# Tuning a minibinder against a bacterial response regulator domain

The surface this binder covers on the target, a bacterial response regulatory domain-containing protein, combines a largely hydrophobic helical face with neighbouring loops bearing aromatic, polar and charged side chains.

Target sequence: MTVQCPSCGARFRIDRSQAERSSGKIRCTKCQAGFEVKVPKVEKREEAGWGDHSAVEEKQVKKILVVDDAKFFREVVIDILQHLPMEILKASDGEEALRIAREERPALIILDLKLPKLDGYQLIGEIRSDPALKWTKILAMSSIYRQKGEVDKVLDAGADDFLNKSFRPDELLGLVGRLLEQ

Starting minibinder, 91 residues: NSEREELIEEAYDQLMEFFEILRKAGADEYQYRFYKILYDRNLNMEELLEMMTDEELEEILDLFENYEDEDNVEEVMEEIIKIMARVLRRN

Here is the predicted structure of the unmutated complex.
Amino acid sequence: MTVQCPSCGARFRIDRSQAERSSGKIRCTKCQAGFEVKVPKVEKREEAGWGDHSAVEEKQVKKILVVDDAKFFREVVIDILQHLPMEILKASDGEEALRIAREERPALIILDLKLPKLDGYQLIGEIRSDPALKWTKILAMSSIYRQKGEVDKVLDAGADDFLNKSFRPDELLGLVGRLLEQ
Amino acid sequence: NSEREELIEEAYDQLMEFFEILRKAGADEYQYRFYKILYDRNLNMEELLEMMTDEELEEILDLFENYEDEDNVEEVMEEIIKIMARVLRRN
Repeated sequence: MTVQCPSCGARFRIDRSQAERSSGKIRCTKCQAGFEVKVPKVEKREEAGWGDHSAVEEKQVKKILVVDDAKFFREVVIDILQHLPMEILKASDGEEALRIAREERPALIILDLKLPKLDGYQLIGEIRSDPALKWTKILAMSSIYRQKGEVDKVLDAGADDFLNKSFRPDELLGLVGRLLEQ
Repeated sequence: NSEREELIEEAYDQLMEFFEILRKAGADEYQYRFYKILYDRNLNMEELLEMMTDEELEEILDLFENYEDEDNVEEVMEEIIKIMARVLRRN
């Protein structure tokens, strides 16, 4: 997981198991400041969920927009997400994605960085510059092996998280769950 | 070791490049078949490649050496799926 030091702003990755063993207490490797991070657990809120499924905000079906020009890869993502209580929207390029995002105001956009017309970095920038989409979460996806610095670049561009396109289904579901809880 | 890591990285990169070629050719349903096999097993591609022997990784790479002669992306994909099936059956 990637964390940012609240004192000096340094970003660094930590092992989720290491964070769990230390009860979320982390020391910045750059400035030595101690701080706490929330370790996202996918331990379900099943007990809390019973009380929450009557929650009033659930009257509006939250929307997820999936953006990828590869039709069958979009179908894989949609198949994994189809059991969530969410409306799934689709776009095949960055211009279409931006239009739909402005019209539908999705809670989450899952986007490929490599898109025709308006690429993923440009799309992130357009979303972040639009006050109506200020709260929209962005999960960026890429095929690059072991990231080679791309994760930091994506997060600096305004994405909320990153996932390699060769993901396990539970990785995607876990990230989506965490992003929608924020 | 670093030599094995280089084989895995090269196989990964070649598979991703092949998937991009499938997409441009309008044949990305073969990419879907590959991912479907993985996600039915809750695996990612790095995990699959790490299950392969060095010889199997080299088999993957050899398929792509002849790629430019191919108007038969289906045959390449079928050979990849055969290798995947062998690896997954063993593990």

All structures and binding effects here are computed, not measured. Each mutant is compared with the template, meaning the best design so far. Target residues are labelled as such, and all others are the binder's.

## p.Tyr12Ser, p.Asp28Ala and p.Leu43Ala

Tyr12, in helix 1, lies against target Tyr145 and hydrogen-bonds to target Asn164 and the target Ser143 backbone. Asp28, in helix 2, bonds to the backbone of target Lys71 and Phe72, while loop residue Leu43 grazes target Phe167 and Arg168.

The mutant is predicted to destabilize the complex. It has no reliable modelled placement, possibly because two hydrogen-bonding anchors disappear together.

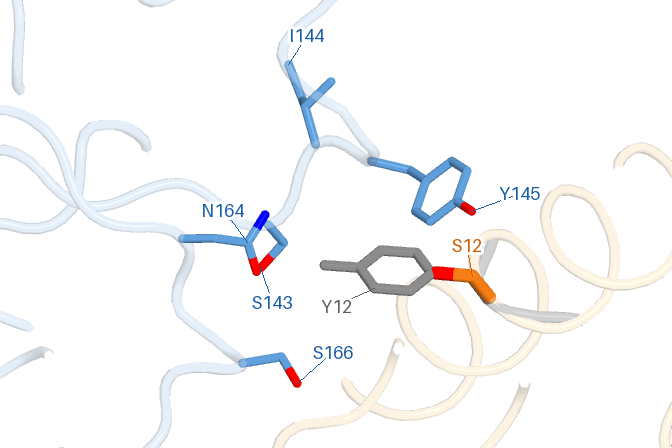
p.Tyr12Ser overlaid on the template's pose near target Ser143, Tyr145 and Asn164, with the old side chain gray, the new one orange and target residues blue. Each close-up shows one of several predicted models, with close polar atoms joined by dashes; the text goes by what most predictions agree on, which may be fewer bonds.

## p.Glu29Tyr

Glu29, in helix 2, rests against target Phe72. Tyrosine is predicted to be tolerated, and the template stays. It meets the same ring, apparently adding little, while Tyr39 loses contact with target Val76.

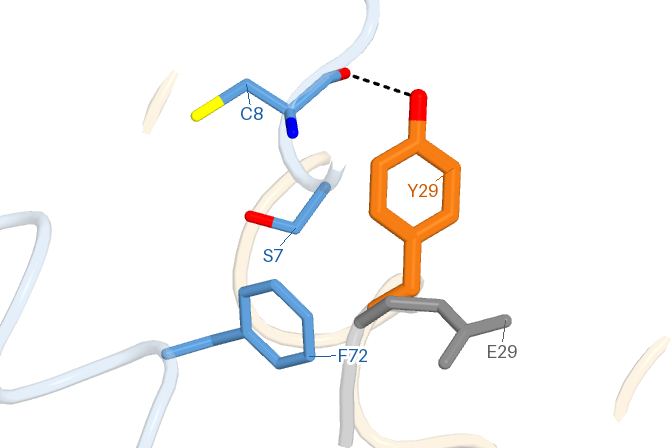
p.Glu29Tyr near target Ser7, Cys8 and Phe72, with the old binder overlaid on the new pose.

## p.Glu9Met and p.Leu43Ile

Glu9, in helix 1, touches target Tyr145 and forms a salt bridge with target Lys148; Leu43 skims target Phe167 and Arg168.

The predicted effect is neutral, and neither mutation is kept. Met9 finds no lasting partner and Ile43 stays peripheral, suggesting that this salt bridge is dispensable.

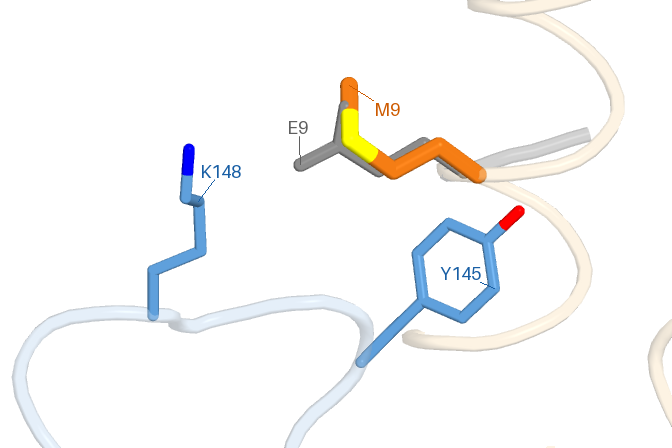
p.Glu9Met beside target Tyr145 and Lys148.

## p.Glu47Asp

Glu47, in helix 3, pairs with target Arg168. Shortening it is predicted to stabilize the complex, so Asp47 enters the template. The salt bridge persists, and the contacts alone do not explain the gain. Perhaps a side chain with one less rotatable bond costs less to immobilize.

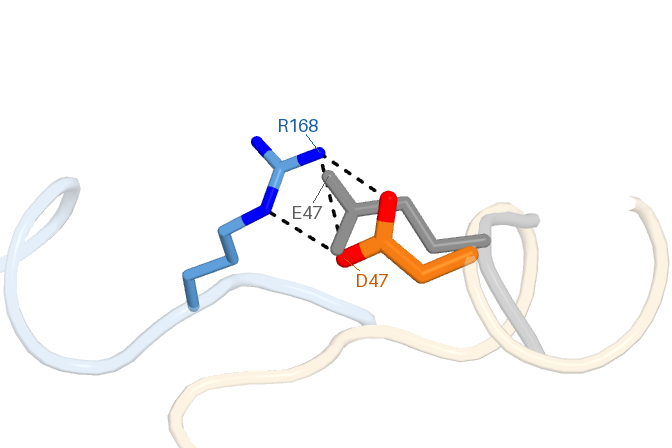
p.Glu47Asp beside target Arg168.

## p.Glu46Ile

Glu46, also in helix 3, forms a salt bridge with target Arg146. Isoleucine is predicted to be tolerated but is not adopted. It leans on target Tyr145, so nonpolar contact may roughly repay the lost charge pair.

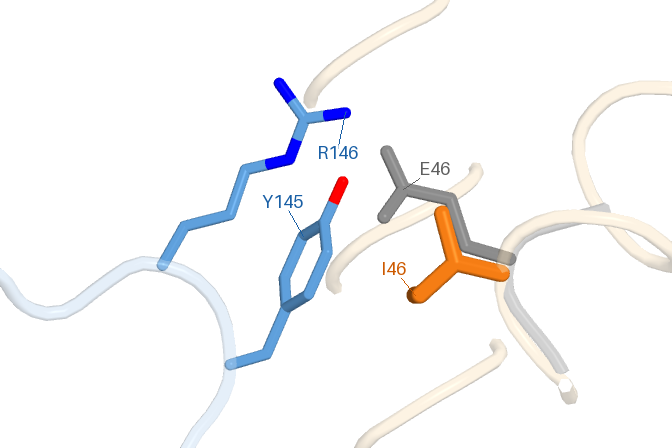
p.Glu46Ile beside target Tyr145 and Arg146.

## p.Arg23Asp, p.Tyr35Phe and p.Ile81Leu

Arg23, in helix 1, pairs with target Asp69, and Tyr35, in helix 2, touches target Ser166. Ile81, in helix 5, has no regular target partner.

This combination is predicted to be advantageous and becomes the template. Asp23 nestles against target Ala70, Lys71 and Phe72, hydrogen-bonding to the backbone of the last two. Phe35 meets target Phe72 and Phe73. A carboxylate suits the exposed amides at the start of a helix, and phenylalanine suits an aromatic patch, so either could contribute. Leu81 remains off the interface.

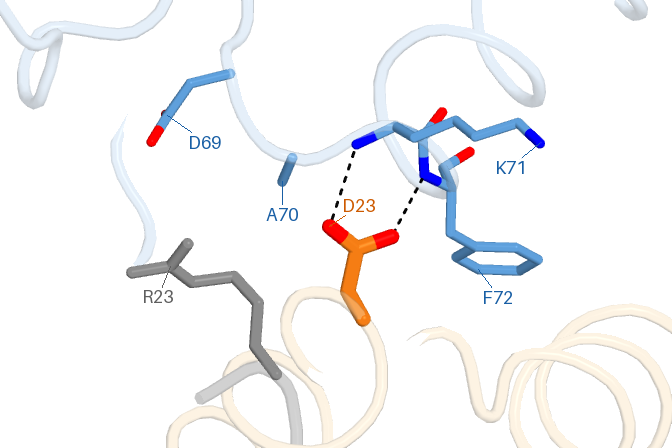
p.Arg23Asp beside target Asp69, Ala70, Lys71 and Phe72.

## p.Tyr12Asn

Tyr12 sits against target Ser143 and Tyr145 and hydrogen-bonds to target Ser143 and Asn164. Asparagine is predicted to be damaging and is dropped. Only the contact with target Tyr145 survives at this position, probably because the short amide offers neither the ring's reach nor its nonpolar bulk.

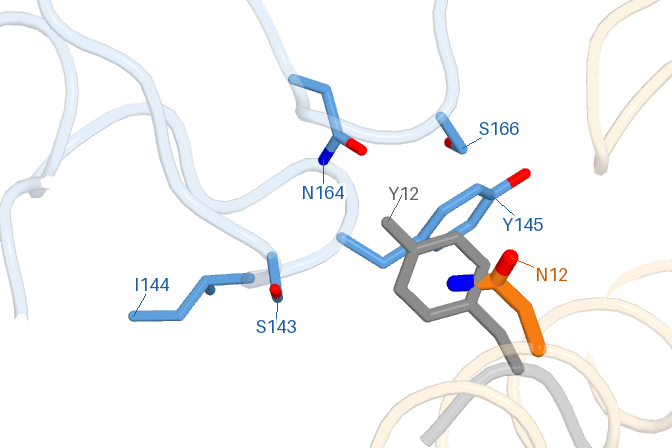
p.Tyr12Asn among target Ser143, Tyr145 and Asn164.

## p.Tyr12Gly

Here the side chain spanning target Ser143, Tyr145 and Asn164 is removed entirely. The prediction is a destabilized complex, so Tyr12 stays. Glycine only brushes target Tyr145 and makes neither hydrogen bond; its flexibility may also weaken helix 1.

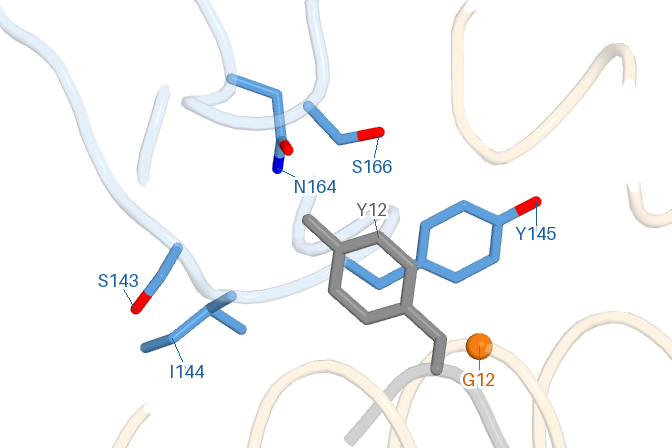
p.Tyr12Gly among target Ser143, Tyr145 and Asn164.

## p.Glu5Gln, p.Glu20Ser and p.Tyr32Phe

In helix 1, Glu5 touches and hydrogen-bonds to target Tyr145 and pairs with target Arg146, while Glu20 grazes target Lys114. Tyr32, in helix 2, just reaches target Phe72.

Together these mutations are predicted to be damaging, and none is kept. Gln5 retains the hydrogen bond but not the salt bridge, Ser20 has no steady partner, and Phe32 settles against target Phe72. Losing charge beside target Arg146 is one plausible cost.

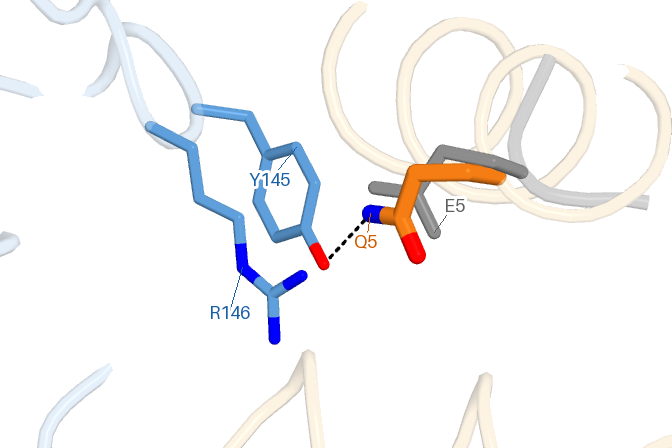
p.Glu5Gln beside target Tyr145 and Arg146.

## p.Lys24Arg, p.Met45Gln and p.Phe64Ala

Met45, in helix 3, hydrogen-bonds through its backbone to target Ser166. Lys24 in helix 1 and Phe64 in helix 4 make no persistent target contact.

The trio is predicted to destabilize the complex and is discarded. Gln45 keeps the bond and adds packing on target Ser166, while the other two stay unengaged and Met16 leaves target Phe73. These contacts explain little; removing hydrophobic bulk may disturb the binder's own fold.

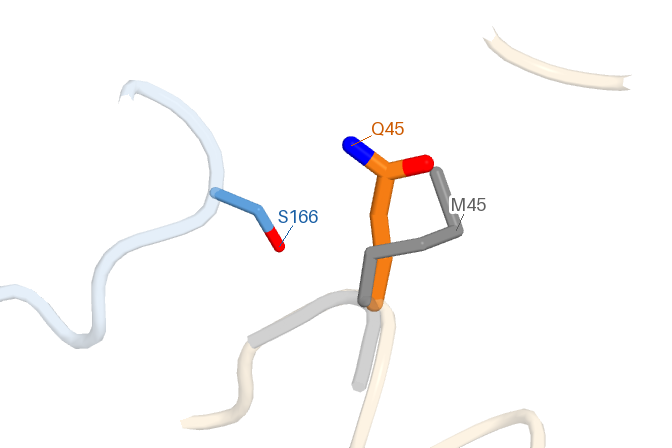
p.Met45Gln beside target Ser166.

## p.Gln31Ala and p.Arg86Glu

Gln31, in helix 2, lies against target Phe72, whereas Arg86, in helix 5, has no lasting target contact.

The pair is predicted to stabilize the complex and is carried forward. Ala31 still touches target Phe72, now joined by Phe19, so the smaller residue may let that ring seat better. Glu86 stays unengaged, although a contribution from overall charge cannot be excluded.

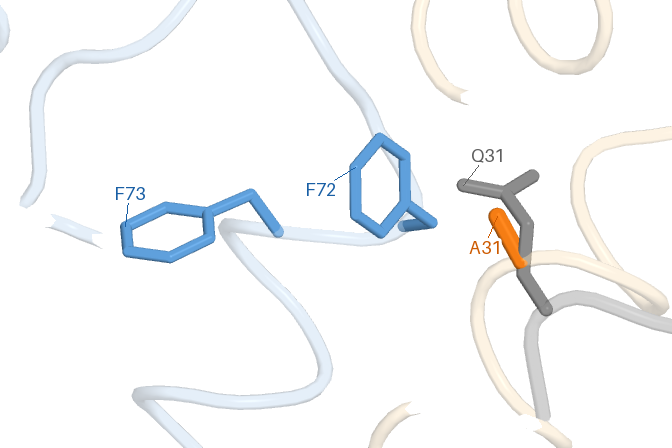
p.Gln31Ala beside target Phe72 and Phe73.

## p.Tyr39Trp, p.Asn44Ser and p.Asp47Gln

Tyr39, in helix 2, covers target Val76, Asp79, Ile80 and Pro169, hydrogen-bonding to the aspartate. Loop residue Asn44 touches target Phe167 and Arg168, and Asp47 pairs with that arginine.

This mutant is predicted to be damaging, leaving the template unchanged. Trp39 keeps the hydrophobic contacts but loses target Asp79, Ser44 touches only target Phe167, and Gln47 meets target Arg168 without a salt bridge. The lost polar interactions are likely costs.

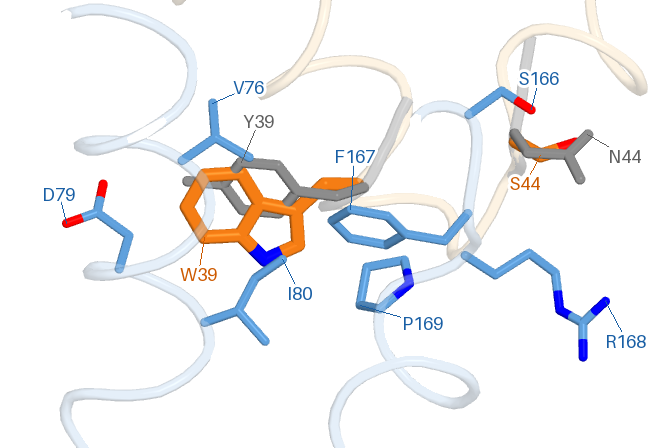
p.Tyr39Trp and p.Asn44Ser near target Val76, Asp79, Ile80, Phe167, Arg168 and Pro169.

## p.Tyr12Ile, p.Tyr39Met and p.Met45Pro

All three original residues make hydrogen bonds: Tyr12 to target Ser143 and Asn164, Tyr39 to target Asp79, and the Met45 backbone to target Ser166.

Replacing them is predicted to destabilize the complex, so the template stands. Ile12 touches target Tyr145, Met39 covers target Val76, Ile80 and Pro169, and Pro45 meets target Ser166, but all those bonds are gone. Proline, which lacks an amide hydrogen, may also alter the local backbone.

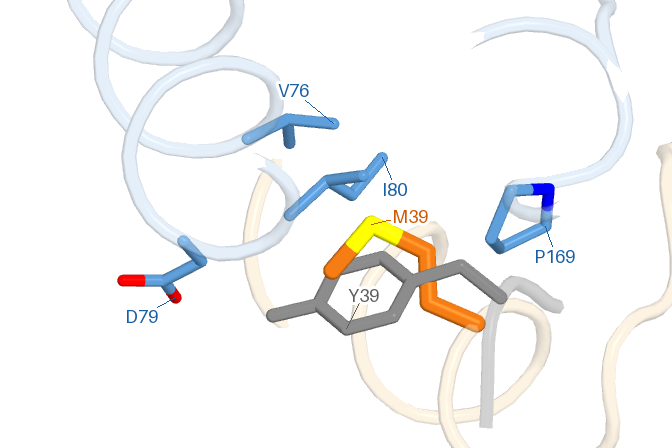
p.Tyr39Met among target Val76, Asp79, Ile80 and Pro169.

## p.Glu5Ser, p.Met16Phe and p.Asp47Lys

Glu5 and Asp47 pair with target Arg146 and Arg168 respectively, and Met16, in helix 1, touches target Ser143.

The set is predicted to be damaging and is not retained. Ser5 and Lys47 disengage, and lysine may be repelled by the arginine. Phe16 reaches target Ser143, Lys165 and Ser166, but Tyr12 loses its hold on target Ser143, possibly through crowding.

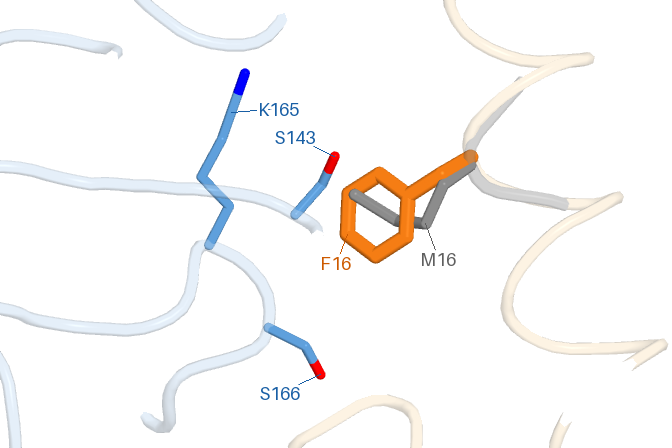
p.Met16Phe beside target Ser143, Lys165 and Ser166.

## p.Asp23Glu, p.Glu50Gln and p.Asp54Glu

Asp23 bonds to the backbone of target Lys71 and Phe72. Glu50, in helix 3, pairs with target Arg146, and Asp54, in helix 4, has no steady partner.

These mutations are predicted to be tolerated, without displacing the template. Glu23 keeps the bond to target Lys71 only, Gln50 grazes target Arg146, and Glu54 remains free. Glu5 still pairs with that arginine, which may cushion the loss.

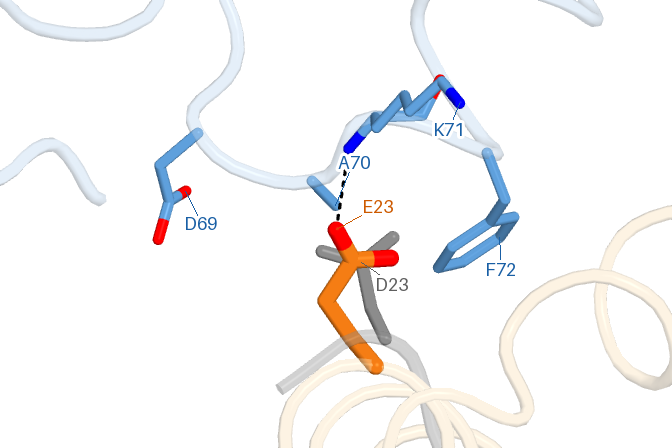
p.Asp23Glu beside target Ala70, Lys71 and Phe72.

## p.Ile8Ala, p.Tyr12Arg and p.Glu50Asp

Ile8, in helix 1, and Tyr12 both rest on target Tyr145, with Tyr12 also bonding to target Ser143 and Asn164. Glu50 pairs with target Arg146.

Predicted to destabilize the complex, this mutant is set aside. Arg12 keeps target Tyr145 and Asn164, but Ala8 and Asp50 lose contact, and Glu5 releases target Tyr145 and Arg146. The grip on this whole loop appears to loosen.

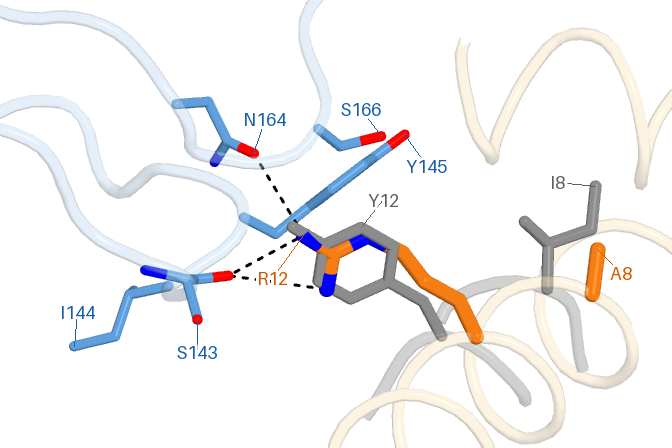
p.Tyr12Arg and p.Ile8Ala near target Ser143, Tyr145 and Asn164.

## p.Glu20Tyr, p.Asn44Ser and p.Glu46Ile

In this template, Glu20 pairs with target Lys114, Asn44 touches target Phe167 and Arg168, and Glu46 lies against target Tyr145.

The combination is predicted to be advantageous and becomes the template. Tyr20 covers target Ala70 and Phe72 and hydrogen-bonds to target Lys165, while Ser44 retains target Phe167. Ile46 contacts target Tyr145, Arg146 and Ser166, its backbone bonding to the serine. Broader packing probably helps. Ile46 alone was neutral earlier, which hints at Tyr20 or a joint effect.

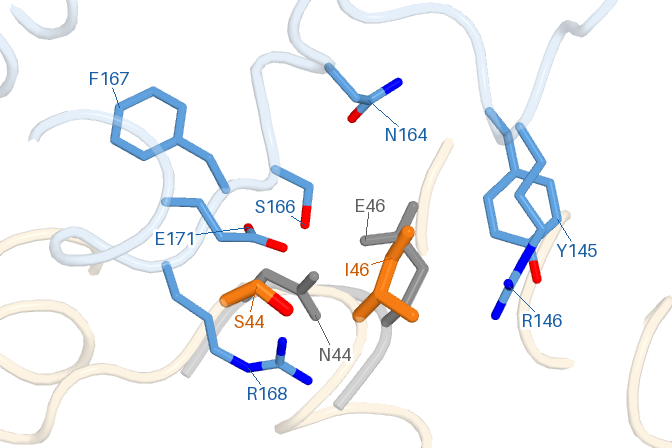
p.Glu46Ile and p.Asn44Ser near target Tyr145, Arg146, Ser166, Phe167 and Arg168.

## p.Tyr12Ile and p.Tyr39Met

Tyr12 still bonds to target Ser143 and Asn164, and Tyr39 to target Asp79. The double replacement is predicted to be tolerated, though the template keeps both tyrosines.

Ile12 touches target Tyr145, and Met39 covers target Val76, Asp79, Ile80 and Pro169. New contacts from Asp13 to target Tyr145 may offset the lost hydrogen bonds. This casts suspicion on Pro45 in the earlier triple mutant, although the template has also changed.

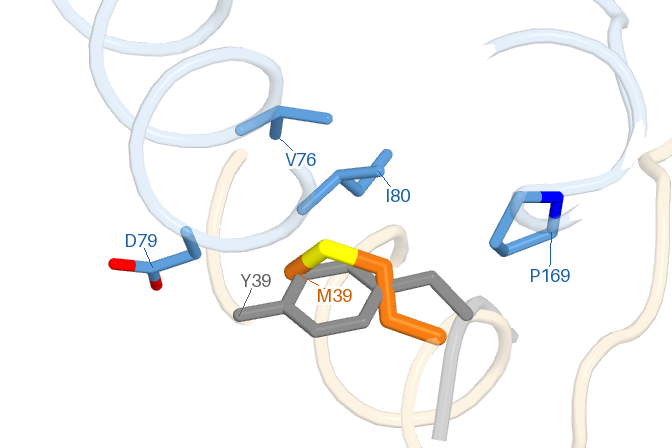
p.Tyr39Met beside target Val76, Asp79, Ile80 and Pro169.

## The resulting design and the target's preferences

The best design carries p.Glu20Tyr, p.Arg23Asp, p.Gln31Ala, p.Tyr35Phe, p.Asn44Ser, p.Glu46Ile, p.Glu47Asp, p.Ile81Leu and p.Arg86Glu. Together they are predicted to be highly advantageous over the start, with a confidently modelled interface.

Final sequence: NSEREELIEEAYDQLMEFFYILDKAGADEYAYRFFKILYDRNLSMIDLLEMMTDEELEEILDLFENYEDEDNVEEVMEEILKIMAEVLRRN

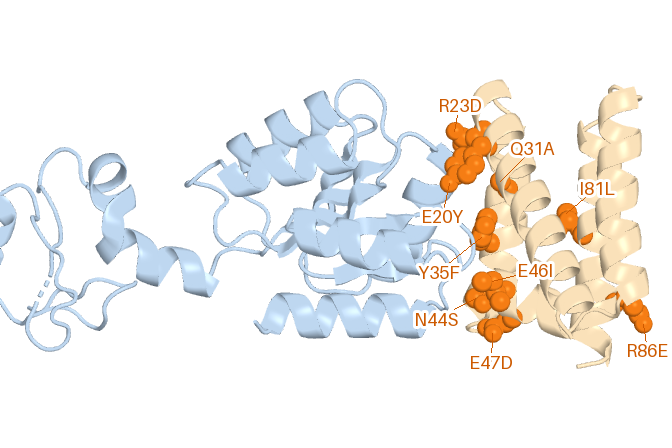
The whole final complex, with the target pale blue, the binder pale orange and side chains that differ from the start as orange spheres.

The predictions favor surrounding target Phe72 with aromatic residues at binder positions 19, 20 and 35 and a small one at 31, with an acid at 23 to meet the adjacent backbone. These features arose in combinations, so their individual worth is uncertain.

They also favor acids at 5 and 47 facing target Arg146 and Arg168, preferably aspartate at 47, and nonpolar contact with target Tyr145 from positions 8 and 46. Positions 12 and 39 suit tyrosine, which both packs and hydrogen-bonds, although isoleucine and methionine together are tolerated in the final background.

The predictions argue against glycine or asparagine at 12. More tentatively, since the evidence comes from combined mutations, they disfavor removing the acids at 5 and 47, placing proline at 45, or stripping hydrophobic bulk from 45 and 64.